Researcher: A tyrosine sits amid the strands of this site on a DUF3617 family protein from Sphingomonadales, and the design facing it is a 93-residue minibinder.

Target sequence: MAAAVAGTLLLAPAAAQSPSMAMLGTLQTGQWDIRYREGSAATRLCVRTGREFIQLKHGGAGACSRFVVEDAPGMVTVQYTCRGNGYGRTSIRRETPALVQIESQGIADGQPFALTAEARRTGACR

Starting binder: MKIEKIKNFLKKLKAEGMKAILFETPDGTKVAEIEIPGKKIKNKKEIKKEVEKLVDEIVKATGLKVKKVYLIPQGKDKKGKTKKYFLFVEFED

Predicted complex (target, then binder):
């Protein structure tokens, strides 16, 4: 392995277990509107666990591995990697149980991306 | 040997206000991801110099050959300046 010291090189070989990312569980369930700072068209998302915000660029197919970088009451940061489709790092900051700020950047479909978004709960799904 | 070089590199980055993680994609590509605060960078020339320095250092610490380098600006502060940069260095097998 190119990393001469496996667990030590990564500096975080032991991942925290459940309940990891507890802050996401405090977010209200329902339909959320997502507005992007770079001017992309707003999107909608049905939120059940809060983990739906992690892969806005790569979608929610669940084909990606996740590593929690920061796990605090007001902020969660997750590194994710997708088979054959790049990787990203997403930070989710809770302002209220119905309002979050999202920053995500990485590589998708071989192209660099960065997004900053505000997501707000607007009602029940559908 | 390389362990001590990697430890020293990470310690140096932390002292300069930068964070790094090393990870591997499911396809086996090794990646270094370095977060660079925008406040460290005065202009485009300085970001270019910082990137070249960091790539040289991570290559020395890991012994790996570079395949691709990406620099991604993220966010804007109140004055419209970039808040941080993410440097991704993908290595050859």
């Amino acid at each position: 392995m190119a990393a001469a010291v496996a667990g030590t090189l990564l500096l975080a070989p032991a991942a925290a277990q459940s309940p990891s990312m507890a802050m996401l569980g405090t977010l209200q369930t329902g339909q959320w509107d997502i507005r992007y700072r770079e001017g992309s068209a707003a999107t909608r998302l049905c939120v059940r666990t809060g983990r739906e915000f992690i892969q806005l660029k790569h979608g929610g197919a669940g084909a990606c591995s996740r590593f929690v970088v920061e796990d605090a009451p007001g902020m969660v940061t997750v590194q994710y990697t997708c088979r054959g489709n790049g990787y990203g790092r997403t930070s989710i900051r809770r302002e209220t149980p119905a309002l979050v700020q999202i920053e995500s950047q990485g590589i998708a479909d071989g192209q660099p991306f960065a997004l900053t978004a505000e997501a707000r709960r607007t009602g029940a799904c559908r | 040997m390389k362990i001590e070089k990697i430890k020293n590199f990470l310690k140096k980055l932390k002292a300069e206000g930068m964070k790094a993680i090393l990870f591997e994609t499911p396809d086996g590509t090794k990646v270094a991801e370095i977060e660079i605060p925008g406040k460290k960078i005065k202009n485009k020339k300085e970001i270019k110099k910082e990137v070249e320095k960091l790539v040289d250092e991570i290559v020395k610490a890991t012994g790996l050959k570079v395949k691709k380098v990406y620099l991604i600006p993220q966010g804007k502060d109140k004055k419209g300046k970039t808040k941080k940069y993410f440097l991704f260095v993908e290595f050859e097998d």

How do they meet?

Modeller: Every structure and binding change here is a computational prediction, not an observation. The binder's Phe23, Thr25, Val31, Phe88 and Glu90 gather around that tyrosine, target Tyr87. Nearby, binder glutamates pair with target Arg89, and binder lysines with target Glu103.

Researcher: What does P26Y+D27E do in the binder's loop?

Modeller: The modelled interface improves, making this variant the running best. Pro26 rested on target Thr81, Cys82 and Arg83. Tyr26 reaches target Ala63 too, and hydrogen-bonds to Arg83 and, through its backbone, Thr81. Glu27 keeps aspartate's bond to the target's Gly84 backbone. Replacing proline frees a backbone NH, which may help, though neither mutation is tested alone here.

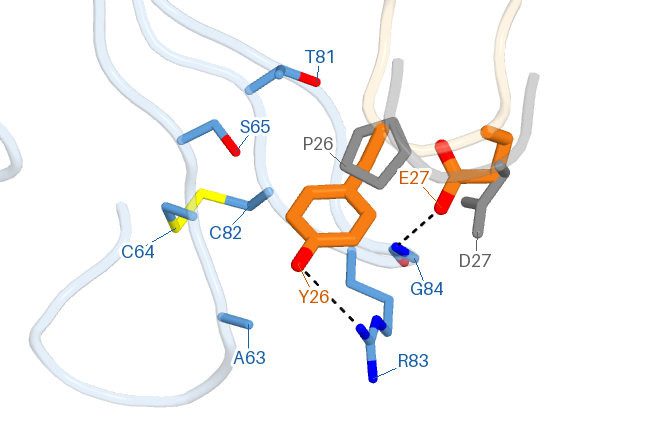
P26Y+D27E near Ala63, Thr81, Arg83 and Gly84, with old side chains gray, new ones orange and target residues blue. These views use one predicted model apiece and draw its polar contacts as dashes; a bond that most other predictions lack is treated as absent in the text.

Researcher: With that carried forward, what about Y70L+F86M?

Modeller: The modelled interaction gets weaker. On strand 3, Leu70 keeps target Ile107 and adds Pro112, while Met86 on strand 4 still meets target Gln105. Flat rings may cover this surface better, and binder Val31 also loses target Tyr87.

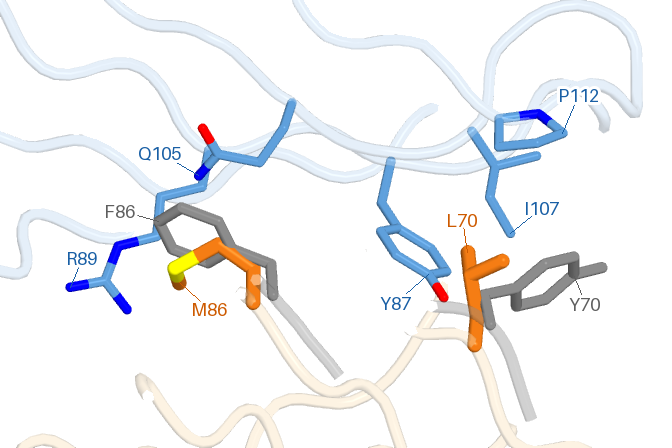
Y70L+F86M beside target Gln105, Ile107 and Pro112.

Researcher: And T25Y+I72W, on strands 1 and 3?

Modeller: The modelled interface deteriorates sharply, and the binder cannot be placed reliably. Thr25 lay against target Tyr87, and Ile72 against target Gly106 and Pro112. One or both large rings may not fit.

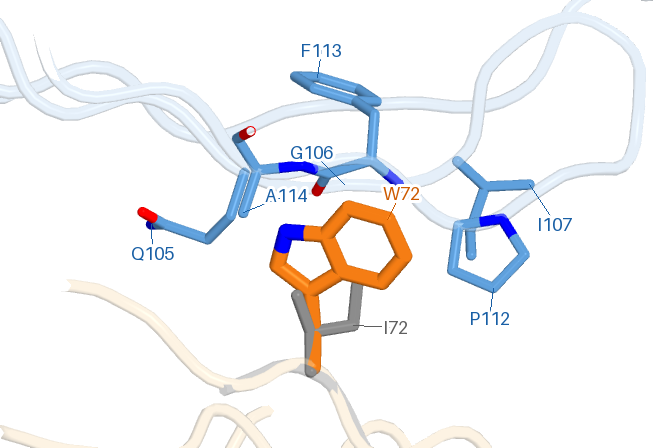
I72W laid onto the earlier pose, near target Gly106 and Pro112.

Researcher: How does Y70Q+K84P fare?

Modeller: It makes the modelled interaction much weaker. Gln70 retains target Ile107, but Pro84 gives up lysine's salt bridge to target Glu103, and binder Gln74 loses hydrogen bonds. Proline suits strands poorly, so it may distort strand 4 and its neighbour.

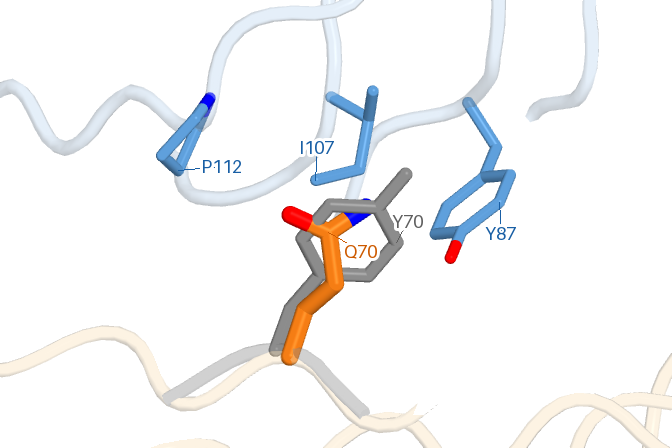
Y70Q with target Tyr87, Ile107 and Pro112.

Researcher: What follows from Q74R+E90Y, on strands 3 and 4?

Modeller: A large deterioration of the modelled interface. Gln74 hydrogen-bonded to target Gln105, Thr116 and the backbones of Ser104 and Leu115. Arg74 drops Ser104 and Thr116 and pairs with target Glu103, which binder Lys84 loses, so the new salt bridge may be merely a trade. Tyr90 keeps glutamate's hydrogen bond to target Tyr87 and leans on it, leaving its share unclear.

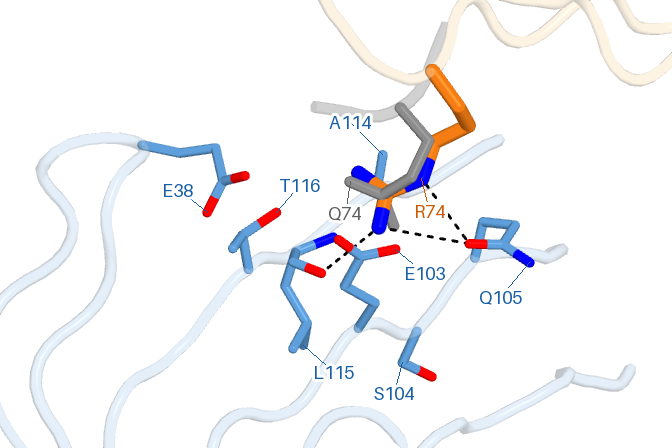
Q74R among target Glu103, Gln105, Ala114 and Leu115.

Researcher: What about I47L+Q74K?

Modeller: The modelled interaction becomes far weaker. Position 47, in helix 2, has no lasting target contact either way. Lys74 keeps the backbone bonds but loses those to target Gln105 and Thr116, and touches Glu103 without a salt bridge. Binder Lys84 loses its own bridge, so the polar losses seem uncompensated.

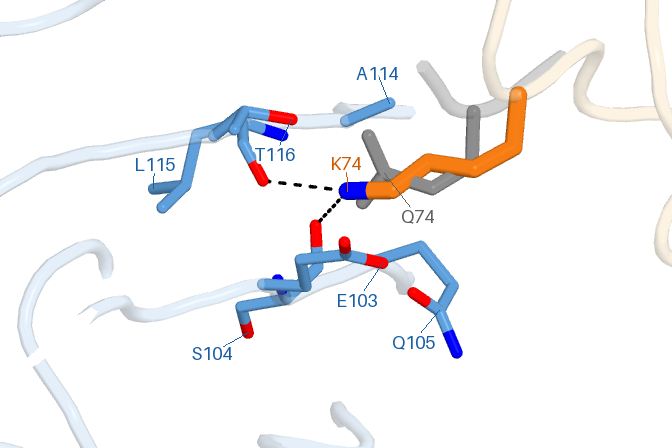
Q74K near target Glu103, Ser104, Gln105 and Thr116.

Researcher: And T25S+Y70L?

Modeller: Here the modelled interface deteriorates. Ser25 leaves target Tyr87 and only grazes Thr81, while Leu70 stays on target Ile107. Threonine's methyl group may supply useful packing, but the lost ring at 70 could also matter.

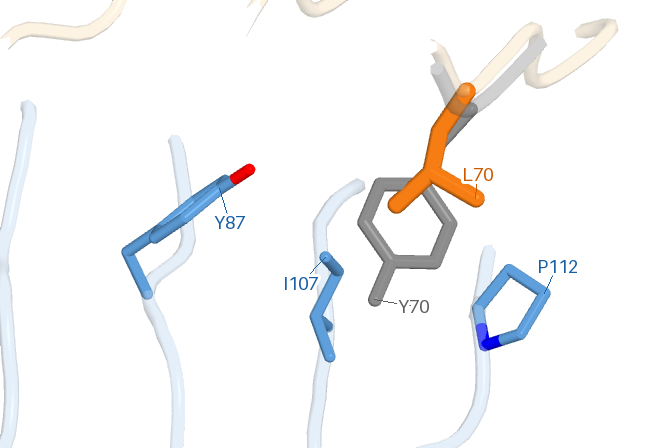
Y70L beside target Tyr87, Ile107 and Pro112.

Researcher: What happens with E27D+V31W?

Modeller: The modelled interaction gets much weaker, and the binder shifts. On strand 2, Val31 touched target Tyr87, whereas Trp31 lies on Ile107 and Pro112. Asp27 loses target Gly84. Since aspartate made that bond in the starting design, tryptophan's bulk is the likelier cause.

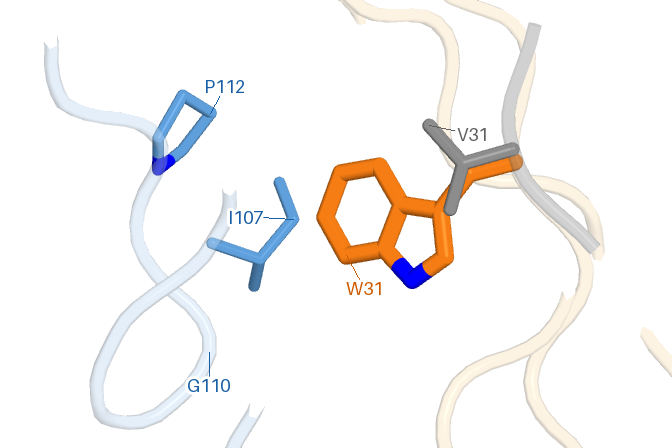
V31W near target Ile107, Gly110 and Pro112, with the old binder laid onto the new pose.

Researcher: How about T25H+Q74M?

Modeller: That pair brings a steep deterioration in the modelled interface. His25 abandons target Tyr87 and merely brushes Phe67 and Thr81. Met74 rests against target Glu103, Ala114 and Leu115, but cannot reproduce glutamine's hydrogen bonds, probably a poor exchange on this polar patch.

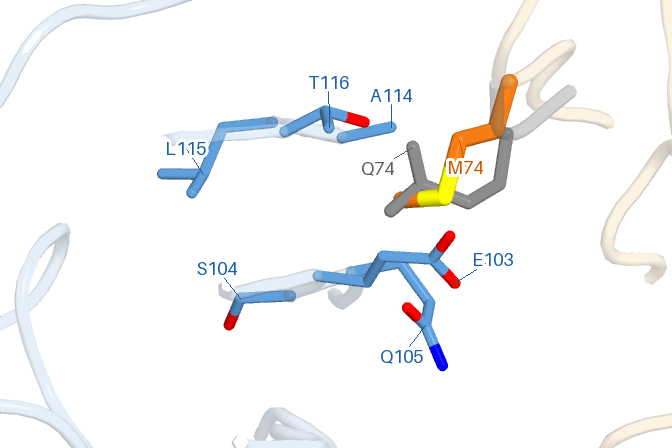
Q74M with target Glu103, Ala114 and Leu115.

Researcher: What does E35D+K84L do, on strands 2 and 4?

Modeller: It weakens the modelled interaction. Glu35's salt bridge to target Arg89 and Lys84's to target Glu103 both vanish, and neither replacement holds a contact. Aspartate is presumably too short, and leucine has no charge.

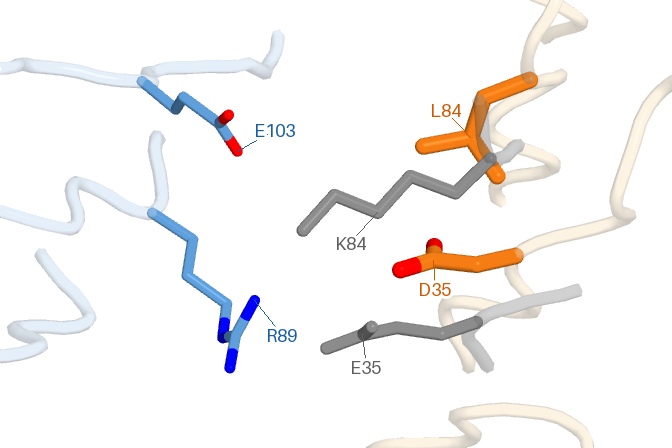
E35D+K84L with target Arg89 and Glu103.

Researcher: And F23W+F86L?

Modeller: The modelled interface deteriorates badly. On strand 1, Trp23 keeps target Gln79 and Tyr87 and adds Thr81 and Gly88, while Leu86 remains on target Gln105. However, binder Ile21 and Glu33 both lose Gln79. The larger ring may gain its contacts by displacing its neighbours.

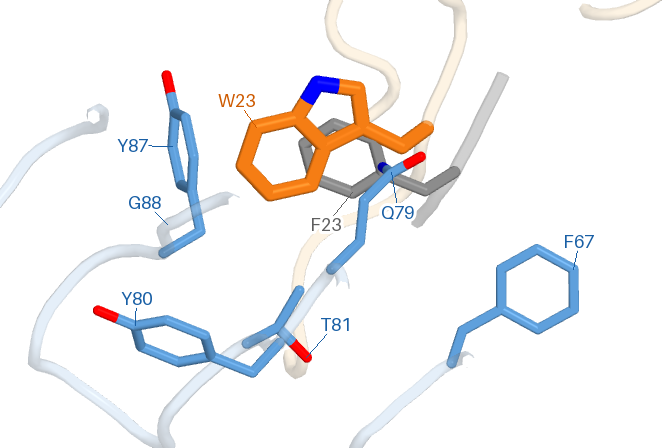
F23W among target Gln79, Thr81, Tyr87 and Gly88.

Researcher: Where does E35Y+K84L land?

Modeller: The modelled interaction is essentially unchanged, so the running best stays. Leu84 again loses target Glu103, but Tyr35 replaces the salt bridge to target Arg89 with packing and a hydrogen bond. This variant differs from E35D+K84L only at 35, so tyrosine does better there than aspartate, plausibly because it reaches the arginine.

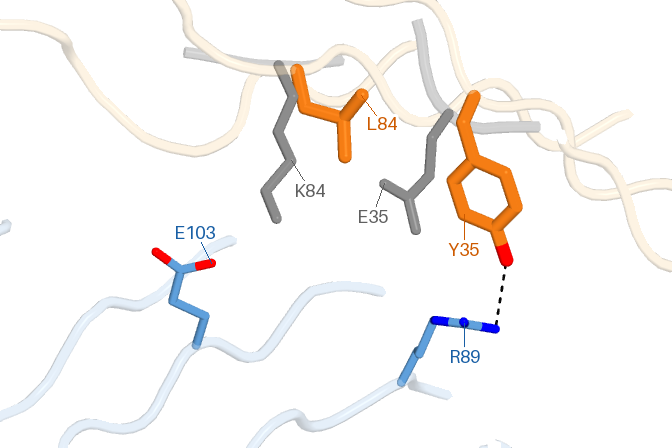
E35Y+K84L with target Arg89 and Glu103.

Researcher: What about I72T+Q74K, both on strand 3?

Modeller: The modelled interaction gets stronger, and this becomes the running best. The smaller Thr72 releases target Gly106 but keeps Pro112. Lys74 retains only the Leu115 backbone bond from glutamine's network, yet lies against target Ala114 and forms a salt bridge with target Glu103. That bridge was absent in I47L+Q74K. Threonine may give lysine room to settle differently, though no variant isolates either mutation.

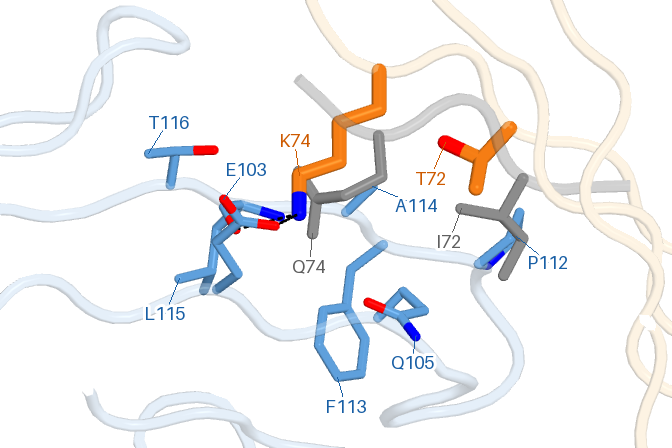
I72T+Q74K near target Glu103, Pro112, Ala114 and Leu115.

Researcher: Building on that, what does V31D+E33W do to strand 2?

Modeller: The modelled interface deteriorates severely, with no dependable placement for the binder. Val31 touched target Tyr87, and Glu33 hydrogen-bonded to target Gln105. A charge against the ring, or bulk in place of a polar partner, could each be responsible.

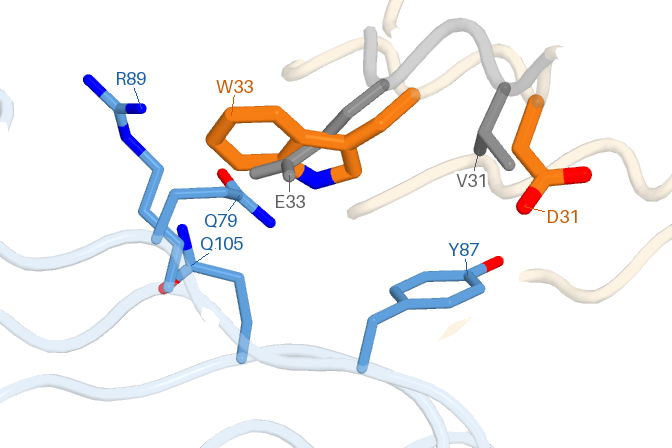
V31D+E33W laid onto the earlier pose, near target Tyr87, Arg89 and Gln105.

Researcher: And V31I+T82I?

Modeller: A weaker modelled interaction results. Ile31 meets target Tyr87 as valine did, and the binder's loop position 82 has no persistent target contact before or after. The contacts don't explain this one.

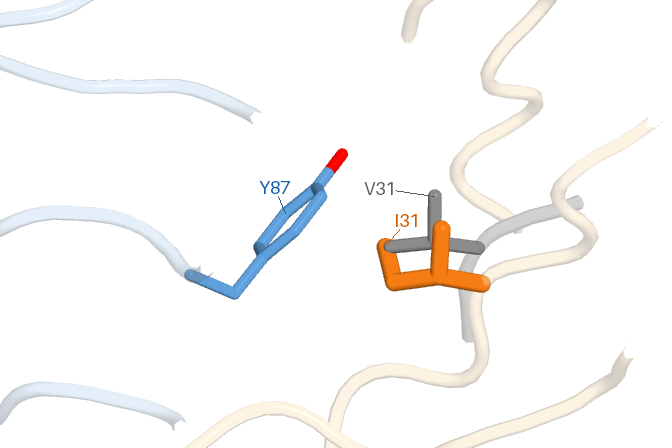
V31I beside target Tyr87.

Researcher: How does F88I+E90T fare on strand 4?

Modeller: The modelled interface deteriorates greatly. Phe88 spanned target Tyr87, Gln105, Gly106 and Ile107, whereas isoleucine reaches only Gly106 and Ile107. Thr90 loses the hydrogen bond to Tyr87 and just skims Ile107, and binder Tyr26 sheds packing too. Both replacements look too short to hold the target's tyrosine.

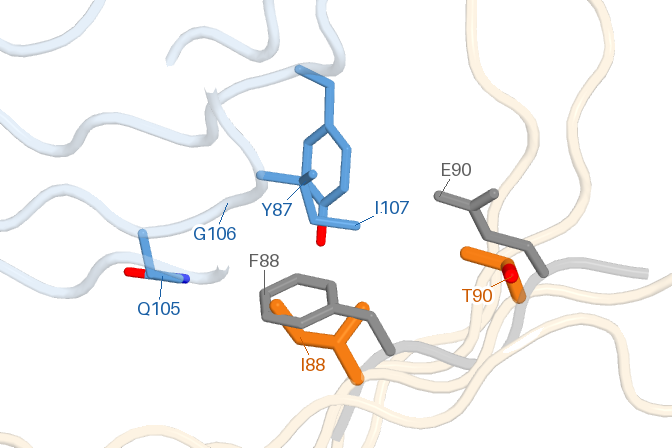
F88I+E90T with target Tyr87, Gln105, Gly106 and Ile107.

Researcher: What about T25H+F88E?

Modeller: The modelled interaction is far weaker, and no trustworthy arrangement emerges. Thr25 and Phe88 both lay against target Tyr87. Histidine may crowd that spot, while glutamate would put a charge where a nonpolar ring sat.

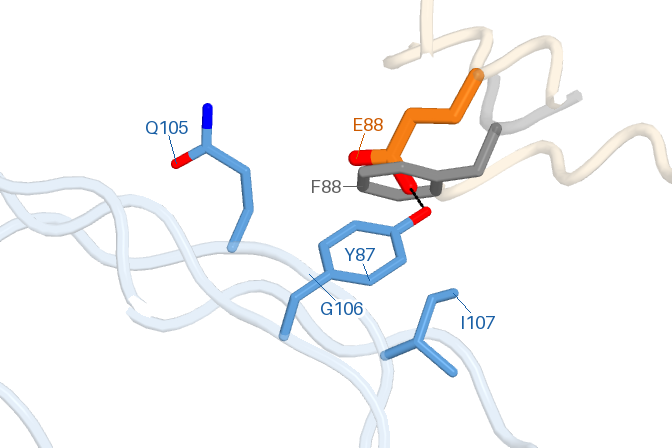
F88E laid onto the earlier pose, near target Tyr87, Gly106 and Ile107.

Researcher: Which design is best overall?

Modeller: The one carrying P26Y+D27E+I72T+Q74K. Its modelled interface improves greatly on the start and is predicted with confidence.

Final binder: MKIEKIKNFLKKLKAEGMKAILFETYEGTKVAEIEIPGKKIKNKKEIKKEVEKLVDEIVKATGLKVKKVYLTPKGKDKKGKTKKYFLFVEFED

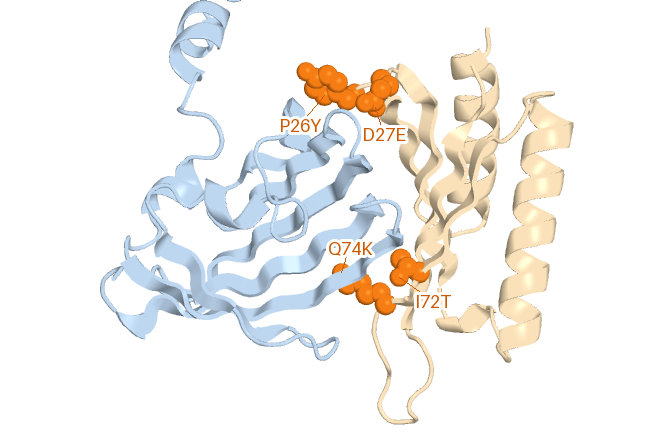
The whole final complex, with the target pale blue, the binder pale orange and side chains that differ from the start as orange spheres.

Researcher: So what does this target want from a binder?

Modeller: The predictions favor a close fit around target Tyr87: phenylalanines at binder positions 23 and 88, small branched Thr25 and Val31, and Glu90 as a hydrogen-bond partner. They also favor binder Tyr26 and Glu27 along the target's Thr81 to Gly84 stretch, and aromatic rings at binder 70 and 86, over target Ile107 and Gln105. Near target Glu103, they prefer a side chain at binder 74 that can donate hydrogen bonds: glutamine alongside Ile72 or, better, lysine alongside Thr72.

Because the mutations come in pairs, individual warnings are inferences. Still, the predictions argue against extra bulk or lost packing around Tyr87, acids at binder 31 or 88, a nonpolar residue at 74, a shortened side chain at 35 and proline in strand 4.